# Reading an antibody interface on archaeal Rpo5

The surface this antibody covers on Rpo5, a subunit of archaeal DNA-directed RNA polymerase, takes in one face of a helix, several strands and a short loop. It mixes hydrophobic side chains with polar and charged ones.

Target sequence: MPRKFDVLEHELVPKHVLLSKEEANRLLKAMGLKKSELPWIYSTDPVARALKAKPGDVIMIIRQSPTAGESVAFRLVMRG

Starting antibody Fv: VH: QVQLQESGPGLVKPSETLSLTCTVSGFSISRYDLHWVRQAPGKGLEWLGVIKTRGATYYNTPFTSRLTISVDTSKNQFSLKLSSVTAADTAVYYCARLDNGVLYHWGQGTLVTVSS VL: EIVLTQSPDFQSVTPKEKVTITCRASQSVNLNLHWYQQKPDQSPKLLIKHAALSASGIPSRFSGSGSGTDFTLTINSLEAEDAATYYCQQSRSKPWTFGQGTKLEIK

Co-folded model of the target and the binder:
Amino acid sequence: MPRKFDVLEHELVPKHVLLSKEEANRLLKAMGLKKSELPWIYSTDPVARALKAKPGDVIMIIRQSPTAGESVAFRLVMRG
Amino acid sequence: QVQLQESGPGLVKPSETLSLTCTVSGFSISRYDLHWVRQAPGKGLEWLGVIKTRGATYYNTPFTSRLTISVDTSKNQFSLKLSSVTAADTAVYYCARLDNGVLYHWGQGTLVTVSS
Amino acid sequence: EIVLTQSPDFQSVTPKEKVTITCRASQSVNLNLHWYQQKPDQSPKLLIKHAALSASGIPSRFSGSGSGTDFTLTINSLEAEDAATYYCQQSRSKPWTFGQGTKLEIK
Repeated sequence: MPRKFDVLEHELVPKHVLLSKEEANRLLKAMGLKKSELPWIYSTDPVARALKAKPGDVIMIIRQSPTAGESVAFRLVMRG
Repeated sequence: QVQLQESGPGLVKPSETLSLTCTVSGFSISRYDLHWVRQAPGKGLEWLGVIKTRGATYYNTPFTSRLTISVDTSKNQFSLKLSSVTAADTAVYYCARLDNGVLYHWGQGTLVTVSS
Repeated sequence: EIVLTQSPDFQSVTPKEKVTITCRASQSVNLNLHWYQQKPDQSPKLLIKHAALSASGIPSRFSGSGSGTDFTLTINSLEAEDAATYYCQQSRSKPWTFGQGTKLEIK
């Protein structure tokens, strides 16, 4: 069975979105952050593999809170 | 081809219950958070509430005692009931699907008029 | 409850001009701020998500910027078809709220 379908479709996994280079630049500028300041996710991580993310890419993570609403977080893809 | 379509009575008498159905196609309602938004004539958009994939509901504060959002997965439909309506509830009602944290797909909207 | 205040409420604009619409949140919404376009008798259409990301199929003349409490929607080189009402909306905290709207008309 393809592992990428199981990981991405798991109901408890937050939504992960692979950003284009332009999208990543715009969001990091809006936040006042550099890529080097982001927490990491390795390219070997099942979610990163399912998204076909490469080292240097940025993944946006969208979490739905049971009480607050939406949170957005970012991860820099690192060689794993 | 994600589609949402509101339906229900266009005229409701004061004090009665407004009842609307959103019929969807192109997706299973059990997999997405589903929202209702309304817009009084000539006014802005007002968020009413959401039913989440696991069935929890959250309603905007003015509606907590009057609003019910529910799903019927066998019909791929979700609904809104708003009790004890007044003229202030006259509005176009929209159903919408949440996509990656955003209300991306909207129905066409249906006007409901509350009048004697 | 987070109040979103847009500016201006109304603007009459000439085609090809640059148009700027602002949205101020009463408290931080981080990047959870989205922009919609609504033409008469139509449902809202998503333009910009998460402050700065274009929705699918949206012309490049639309761009968004900002984070926290101050946000801007920019239309570079306005087209006649851009006459509409524009709304910001926050999804940071329930209840979700919309700005009061900005109506753009063509001179």

All structures and outcomes here are computational predictions, and none comes from a laboratory measurement. Numbering is sequential along each chain and follows no antibody scheme. Each mutant is compared with the parent, the best design up to that point.

## Light-chain K94G

Q: What happens when light-chain K94G removes a long, charged side chain from CDR-L3?

A: The change is computed to be strongly favorable, and this mutant becomes the parent. The lysine only grazes target S65, A68 and G69, and glycine still grazes the last two. The gains lie nearby: light-chain W96 now rests against target A68 and hydrogen-bonds to its backbone, while heavy-chain Y58 trades a hydrogen bond to the target P66 backbone for packing against target T67. Glycine's small size or flexibility probably lets these neighbors settle around the target loop.

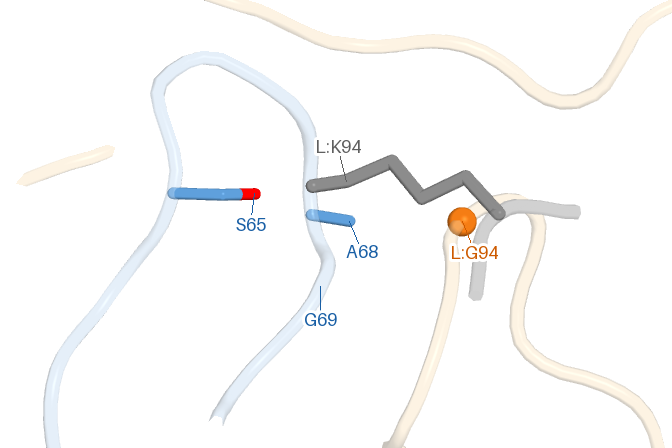
Light-chain K94G, with the old side chain in gray, the new residue in orange, and target S65, A68 and G69 in blue. Here and below, any dashes link polar atoms that lie close in one sampled model; some don't hold up in repeat predictions, and the text doesn't count them.

## Light-chain S91T

Q: Light-chain S91T adds a methyl group in CDR-L3. How does it fare?

A: It is computed to be neutral, so the parent stays. Threonine keeps serine's backbone-to-backbone hydrogen bond with target E70 and adds further hydrogen bonding to that residue. Heavy-chain K52 also gains packing with target P66, and light-chain H50 with target M60. Either small hydroxyl side chain seems to fit, and the added contacts bring no clear benefit.

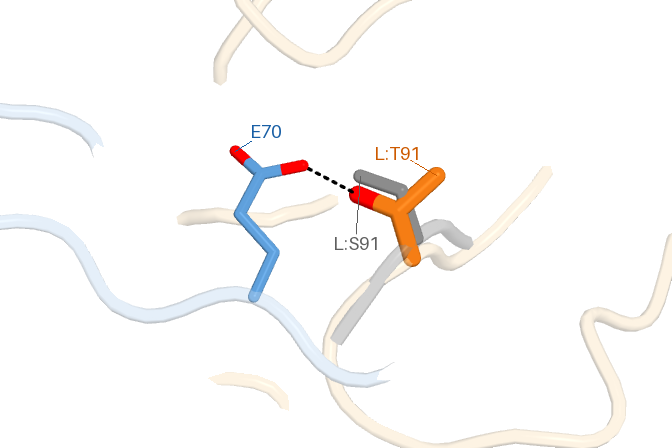
Light-chain S91T beside target E70.

## Light-chain H50V + S91R + G94L

Q: What follows from light-chain H50V + S91R + G94L, which alters CDR-L2 and CDR-L3?

A: The combination is computed to be highly unfavorable and is dropped. In the parent, light-chain H50 brushes target L27, M60, I62 and V72, light-chain S91 pairs backbones with target E70, and light-chain G94 lies by target A68 and G69. The mutant cannot be placed reliably on the target, so its contacts are unknown. Crowding in CDR-L3 is plausible, but no single change can be blamed.

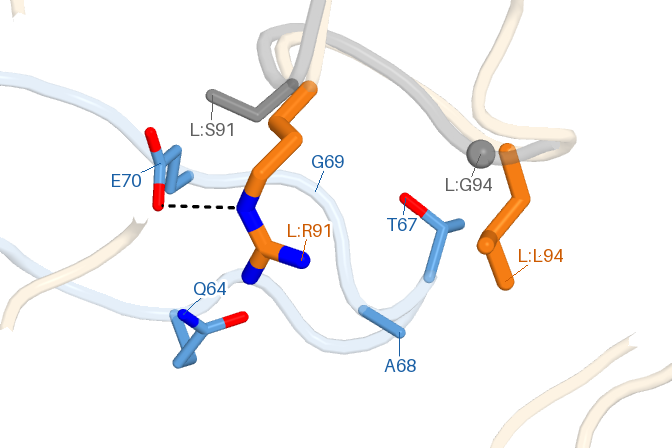
Light-chain S91R + G94L with target Q64, T67, A68, G69 and E70.

## Heavy-chain D33E + light-chain L31W + N32Y

Q: Heavy-chain D33E + light-chain L31W + N32Y enlarges side chains in CDR-H1 and CDR-L1. What is the result?

A: This mutant is computed to be strongly unfavorable, leaving the parent in place. Beforehand, heavy-chain D33 just reaches target Q64, light-chain L31 lies against target M31 and F74, and light-chain N32 hydrogen-bonds to the target E70 backbone. Afterward, no dependable arrangement of the complex emerges. The aromatic rings may be too large for the space at CDR-L1, though the changes are not tested separately.

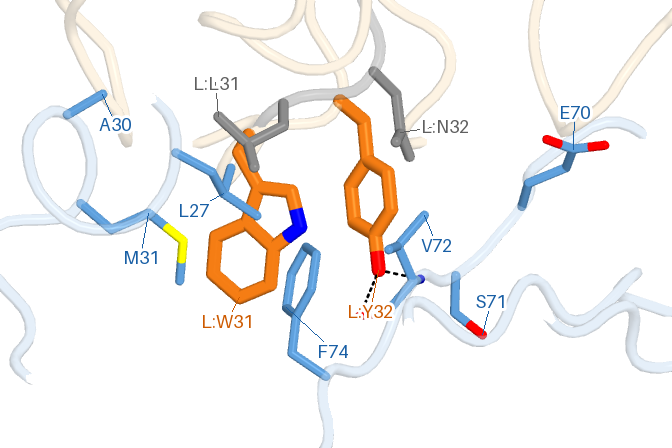
Light-chain L31W + N32Y among target residues including M31, E70, V72 and F74.

## Light-chain L53I

Q: Does it matter if light-chain L53I swaps a CDR-L2 leucine for its isomer?

A: Yes, the swap is computed to be unfavorable, and leucine stays. Isoleucine keeps the packing against target E23 and L27 on the helix and also reaches target M60, as does light-chain H50. These contacts do not explain the setback. Branching closer to the backbone may suit this position less well.

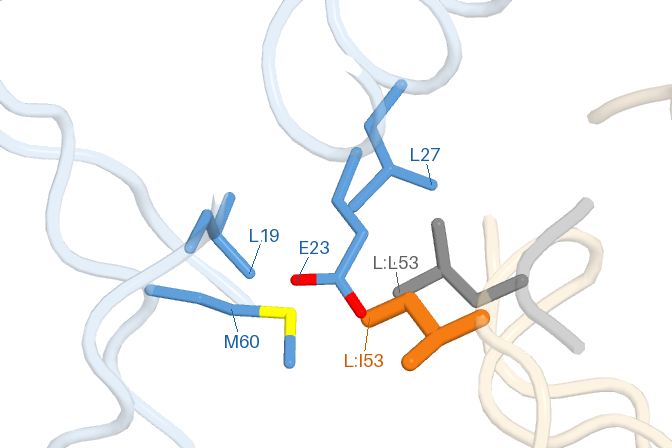
Light-chain L53I facing target L19, E23, L27 and M60.

## Heavy-chain D33N

Q: What is the effect of removing a negative charge from CDR-H1 with heavy-chain D33N?

A: The computed outcome is essentially unchanged, and the parent is retained. Aspartate and asparagine alike make only glancing contact with target Q64, although heavy-chain K52 gains a hydrogen bond to the target P66 backbone. The charge here appears to matter little.

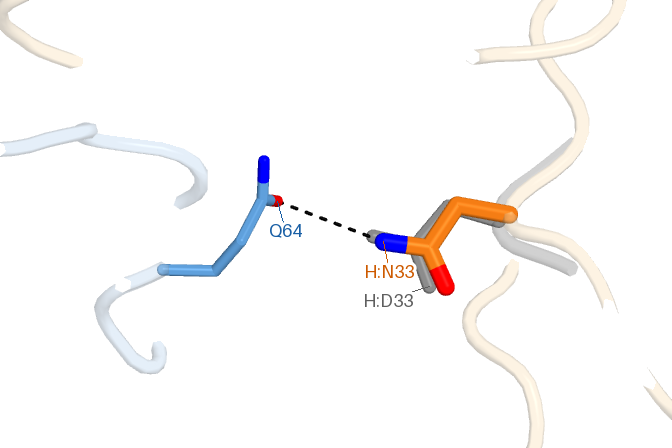
Heavy-chain D33N near target Q64.

## Heavy-chain K52H

Q: Heavy-chain K52H replaces a flexible CDR-H2 side chain with a compact ring. How does the mutant compare?

A: It is computed to be favorable and takes over as the parent. Lysine only skims target Q64 and S65, whereas histidine hydrogen-bonds to the backbone of target S65 and P66 and leans on the proline. Heavy-chain L98 also gains packing against target Q64. A ring that offers both polar nitrogens and a flat face probably suits this turn of exposed backbone.

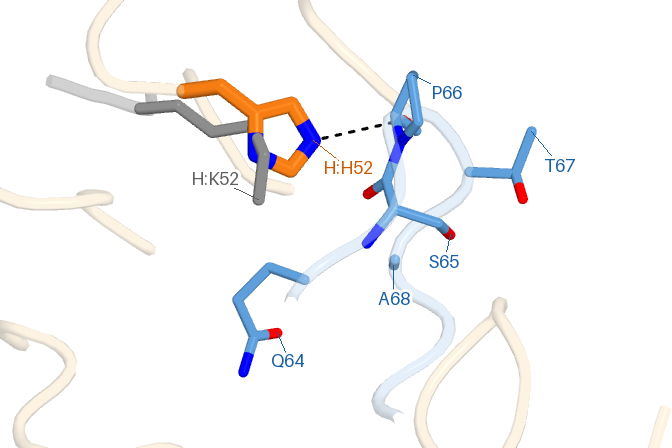
Heavy-chain K52H alongside target Q64 through A68.

## Heavy-chain R31Y + Y58N + light-chain W96Q

Q: How does heavy-chain R31Y + Y58N + light-chain W96Q, spanning CDR-H1, CDR-H2 and CDR-L3, turn out?

A: The set is computed to be unfavorable and is not carried forward. Heavy-chain R31 forms a salt bridge with target E9, but its tyrosine replacement finds no lasting contact. Heavy-chain N58 keeps the packing against target T67 and A68 and adds a hydrogen bond to the target P66 backbone. Light-chain Q96 retains the bond to the target A68 backbone without tryptophan's packing, and light-chain G94 loses its backbone pairing with target T67. The losses presumably outweigh the gain, but their individual shares are unknown.

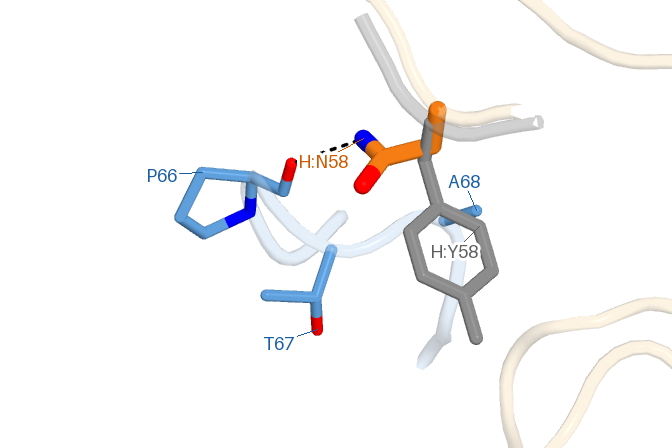
Heavy-chain Y58N next to target P66, T67 and A68.

## Heavy-chain R31H + H52S + light-chain S91K

Q: Heavy-chain R31H + H52S + light-chain S91K shortens side chains in CDR-H1 and CDR-H2 and adds a charge in CDR-L3. What happens?

A: Together they are computed to be very unfavorable, so the parent stands. Light-chain K91 keeps the backbone pairing with target E70 and forms a salt bridge to it, replacing serine's other contacts there. However, heavy-chain H31 lacks the salt bridge to target E9, and heavy-chain S52 lets go of target S65 and P66. Heavy-chain W47 and L98 lose their packing against target A68 and Q64, respectively, and light-chain G94 loses its bond to target T67. The new charge pair apparently cannot offset such widespread loosening.

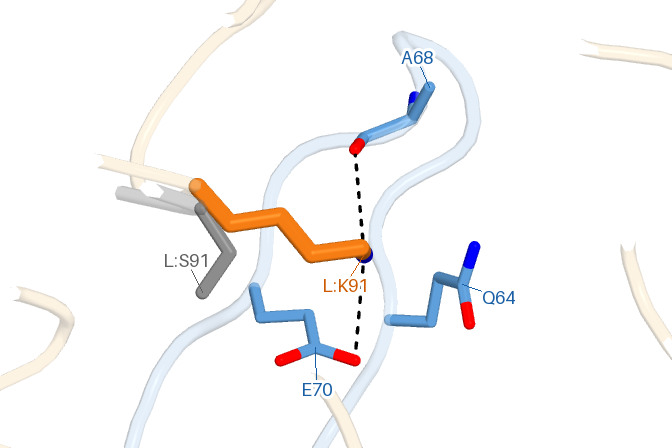
Light-chain S91K with target Q64, A68 and E70.

## Light-chain W96R

Q: What does light-chain W96R do by exchanging a CDR-L3 aromatic ring for a positive charge?

A: The exchange is computed to be about neutral, and tryptophan is kept. Arginine preserves the hydrogen bond to the target A68 backbone but not the packing. Heavy-chain Y58 and N100 also lose packing against target A68 and V17, respectively, and light-chain R92 loses its backbone pairing with target E70. The contacts do not show why this costs so little, though the preserved bond may matter more than the ring.

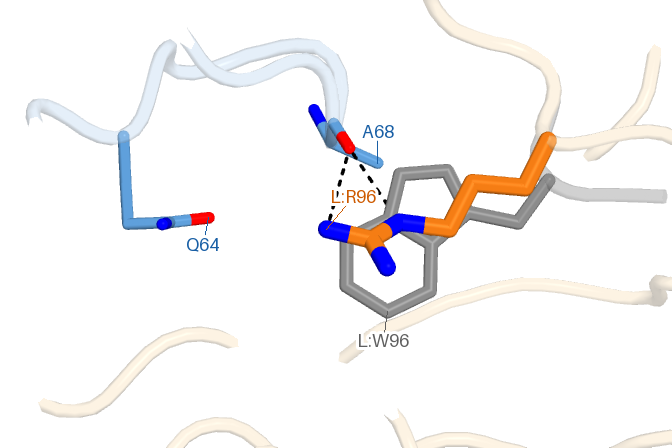
Light-chain W96R beside target Q64 and A68.

## Light-chain H50R

Q: How does arginine fare in CDR-L2, as light-chain H50R?

A: It is computed to be strongly unfavorable and is discarded. In the current parent, histidine hydrogen-bonds to target E70. Arginine makes a salt bridge there and lies against target M60 and I62, which looks attractive locally. Yet heavy-chain R31 loses its salt bridge with target E9, and heavy-chain L98 its packing against target Q64. The longer side chain may shift the whole antibody at the heavy chain's expense.

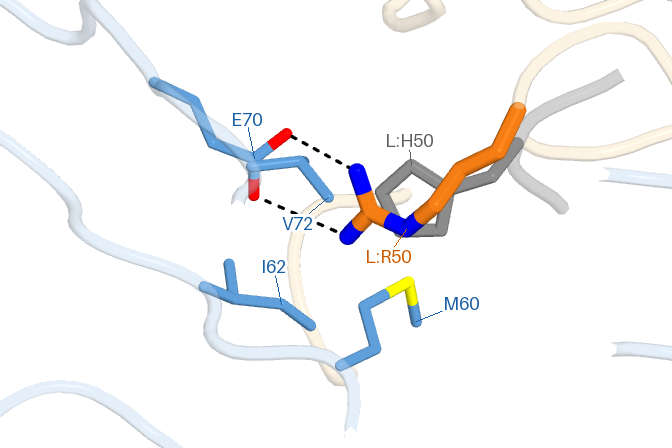
Light-chain H50R among target M60, I62, E70 and V72.

## Heavy-chain R54N + light-chain L31I + A52L

Q: What comes of heavy-chain R54N + light-chain L31I + A52L, in CDR-H2, CDR-L1 and CDR-L2?

A: This combination is computed to be favorable and becomes the parent. Light-chain A52 scarcely reaches target R26 and L27, while leucine nestles against them and hydrogen-bonds to target R26 through its own backbone. The backbone of light-chain G64, in the framework, also bonds to that arginine.

Light-chain I31 keeps contact with target M31 but gives up target F74. Heavy-chain N54 loses arginine's faint contact with target E11 and L12, and light-chain G94 loses its backbone bond to target T67. Fuller coverage of the helix plausibly explains the gain, but no change is isolated here.

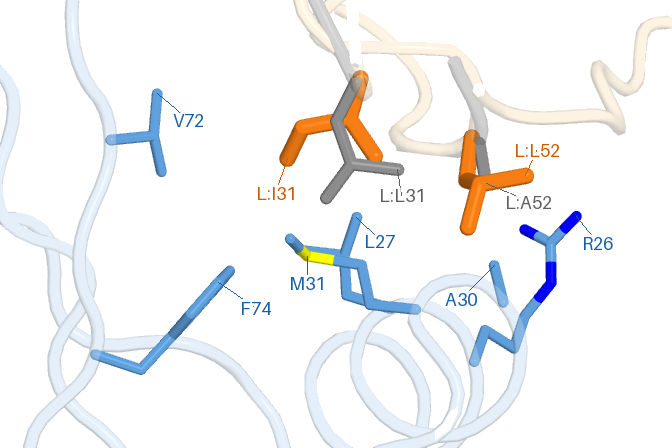
Light-chain L31I + A52L with target R26, L27, A30, M31, V72 and F74.

## Light-chain L52Y

Q: Light-chain L52Y puts an aromatic ring at the same CDR-L2 position. What is the outcome?

A: Tyrosine is computed to be unfavorable, so leucine remains. The ring sits against target L27 and A30, but the packing and hydrogen bond with target R26 disappear, as does the bond from light-chain G64. Leucine seems large enough to reach the helix while still leaving room for the target arginine to meet the light-chain backbone.

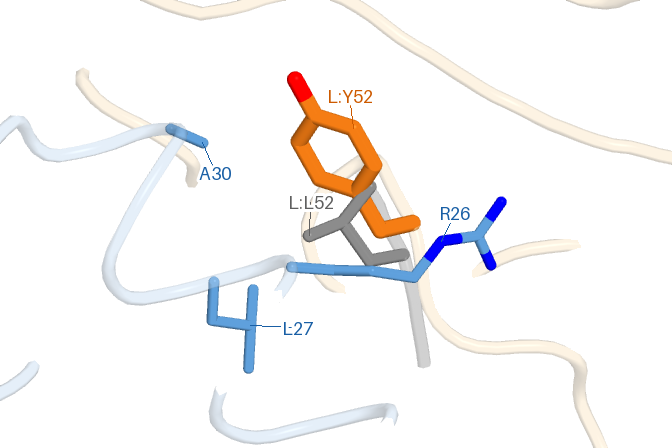
Light-chain L52Y facing target R26, L27 and A30.

## Light-chain L53Y

Q: What about tyrosine one position along CDR-L2, as light-chain L53Y?

A: The change is computed to be highly unfavorable and is not kept. Leucine rests against target E23 and L27, whereas the mutant has no trustworthy placement from which to read contacts. Taken with the isoleucine result, this suggests a site that is sensitive to shape as well as size.

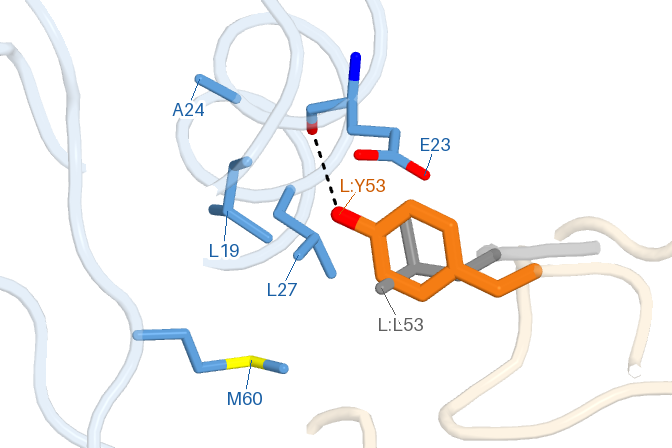
Light-chain L53Y near target L19, E23, A24, L27 and M60.

## Heavy-chain L98S

Q: How does the design respond when heavy-chain L98S makes a CDR-H3 side chain small and polar?

A: The parent stays, since serine is computed to be strongly unfavorable. Leucine lies against target Q64, while serine holds no consistent contact. Heavy-chain N100 moves from target V17 to target K15 and I62, and light-chain S91 stops packing against target E70. Even a polar glutamine offers a hydrocarbon stretch, and leucine may use it to steady the surrounding loops.

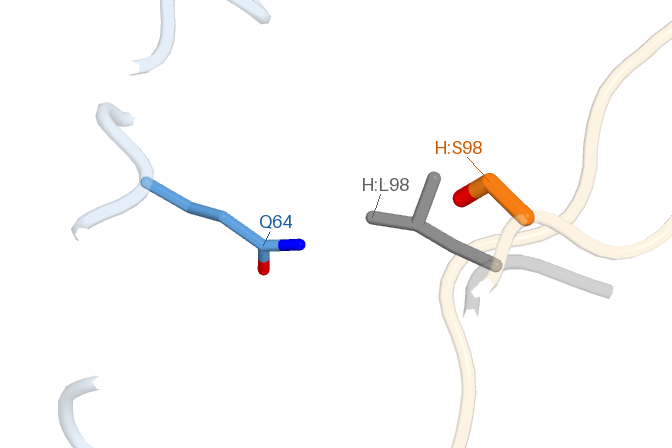
Heavy-chain L98S beside target Q64.

## Light-chain N32R

Q: Light-chain N32R gives CDR-L1 a longer, positively charged side chain. How does it compare?

A: This mutant is computed to be very unfavorable and is set aside. Asparagine hydrogen-bonds to the backbone of target E70, but with arginine the modelled complex is too uncertain to interpret. A nearby glutamate does not guarantee a useful salt bridge, and a short amide probably fits this space better.

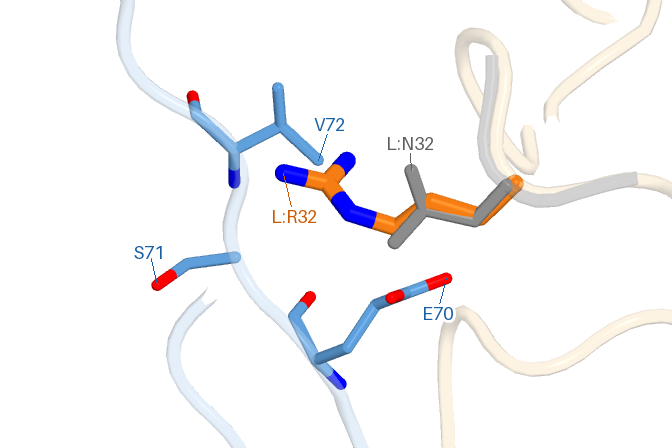
Light-chain N32R with target E70, S71 and V72.

## The resulting design and what Rpo5 asks of a binder

The best design carries heavy-chain K52H + R54N and light-chain L31I + A52L + K94G. It is computed to be far more favorable than the start, and its interface is predicted with confidence.

Final sequence: VH: QVQLQESGPGLVKPSETLSLTCTVSGFSISRYDLHWVRQAPGKGLEWLGVIHTNGATYYNTPFTSRLTISVDTSKNQFSLKLSSVTAADTAVYYCARLDNGVLYHWGQGTLVTVSS VL: EIVLTQSPDFQSVTPKEKVTITCRASQSVNINLHWYQQKPDQSPKLLIKHALLSASGIPSRFSGSGSGTDFTLTINSLEAEDAATYYCQQSRSGPWTFGQGTKLEIK

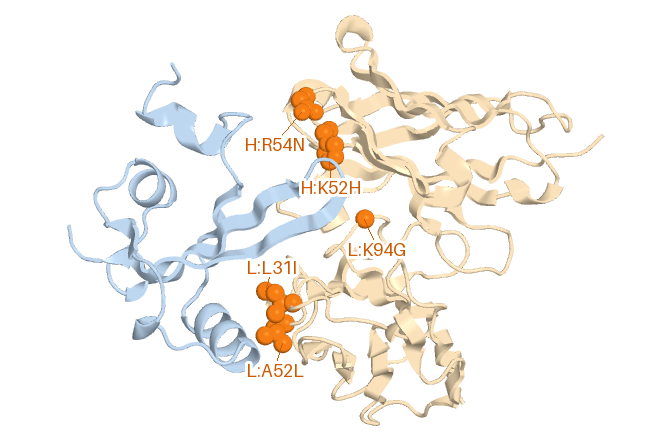
The whole final complex, with the target in pale blue, the binder in pale orange and side chains that differ from the start as orange spheres.

Along target Q64 to E70, the predictions favor a close fit with hydrogen bonds to the backbone. That means histidine at heavy-chain 52, glycine at light-chain 94 and asparagine at light-chain 32, supported by hydrophobic heavy-chain L98 against target Q64. Near target E70, they favor histidine at light-chain 50 and accept serine or threonine at light-chain 91. Light-chain 96 can bond to the target A68 backbone as either tryptophan or arginine.

On the target helix, the predictions favor medium-sized aliphatic side chains: light-chain L52 against target R26 and L27, and light-chain L53 against target E23 and L27. Leucine or isoleucine at light-chain 31 covers target M31.

The predictions argue against tyrosine at light-chain 52 or 53, isoleucine at light-chain 53, arginine at light-chain 32 or 50, and serine at heavy-chain 98. Mutants that gain a salt bridge to target E70 also lose heavy-chain contacts and fare much worse, so the favored side chains are those that fit locally while keeping both antibody chains seated on the target.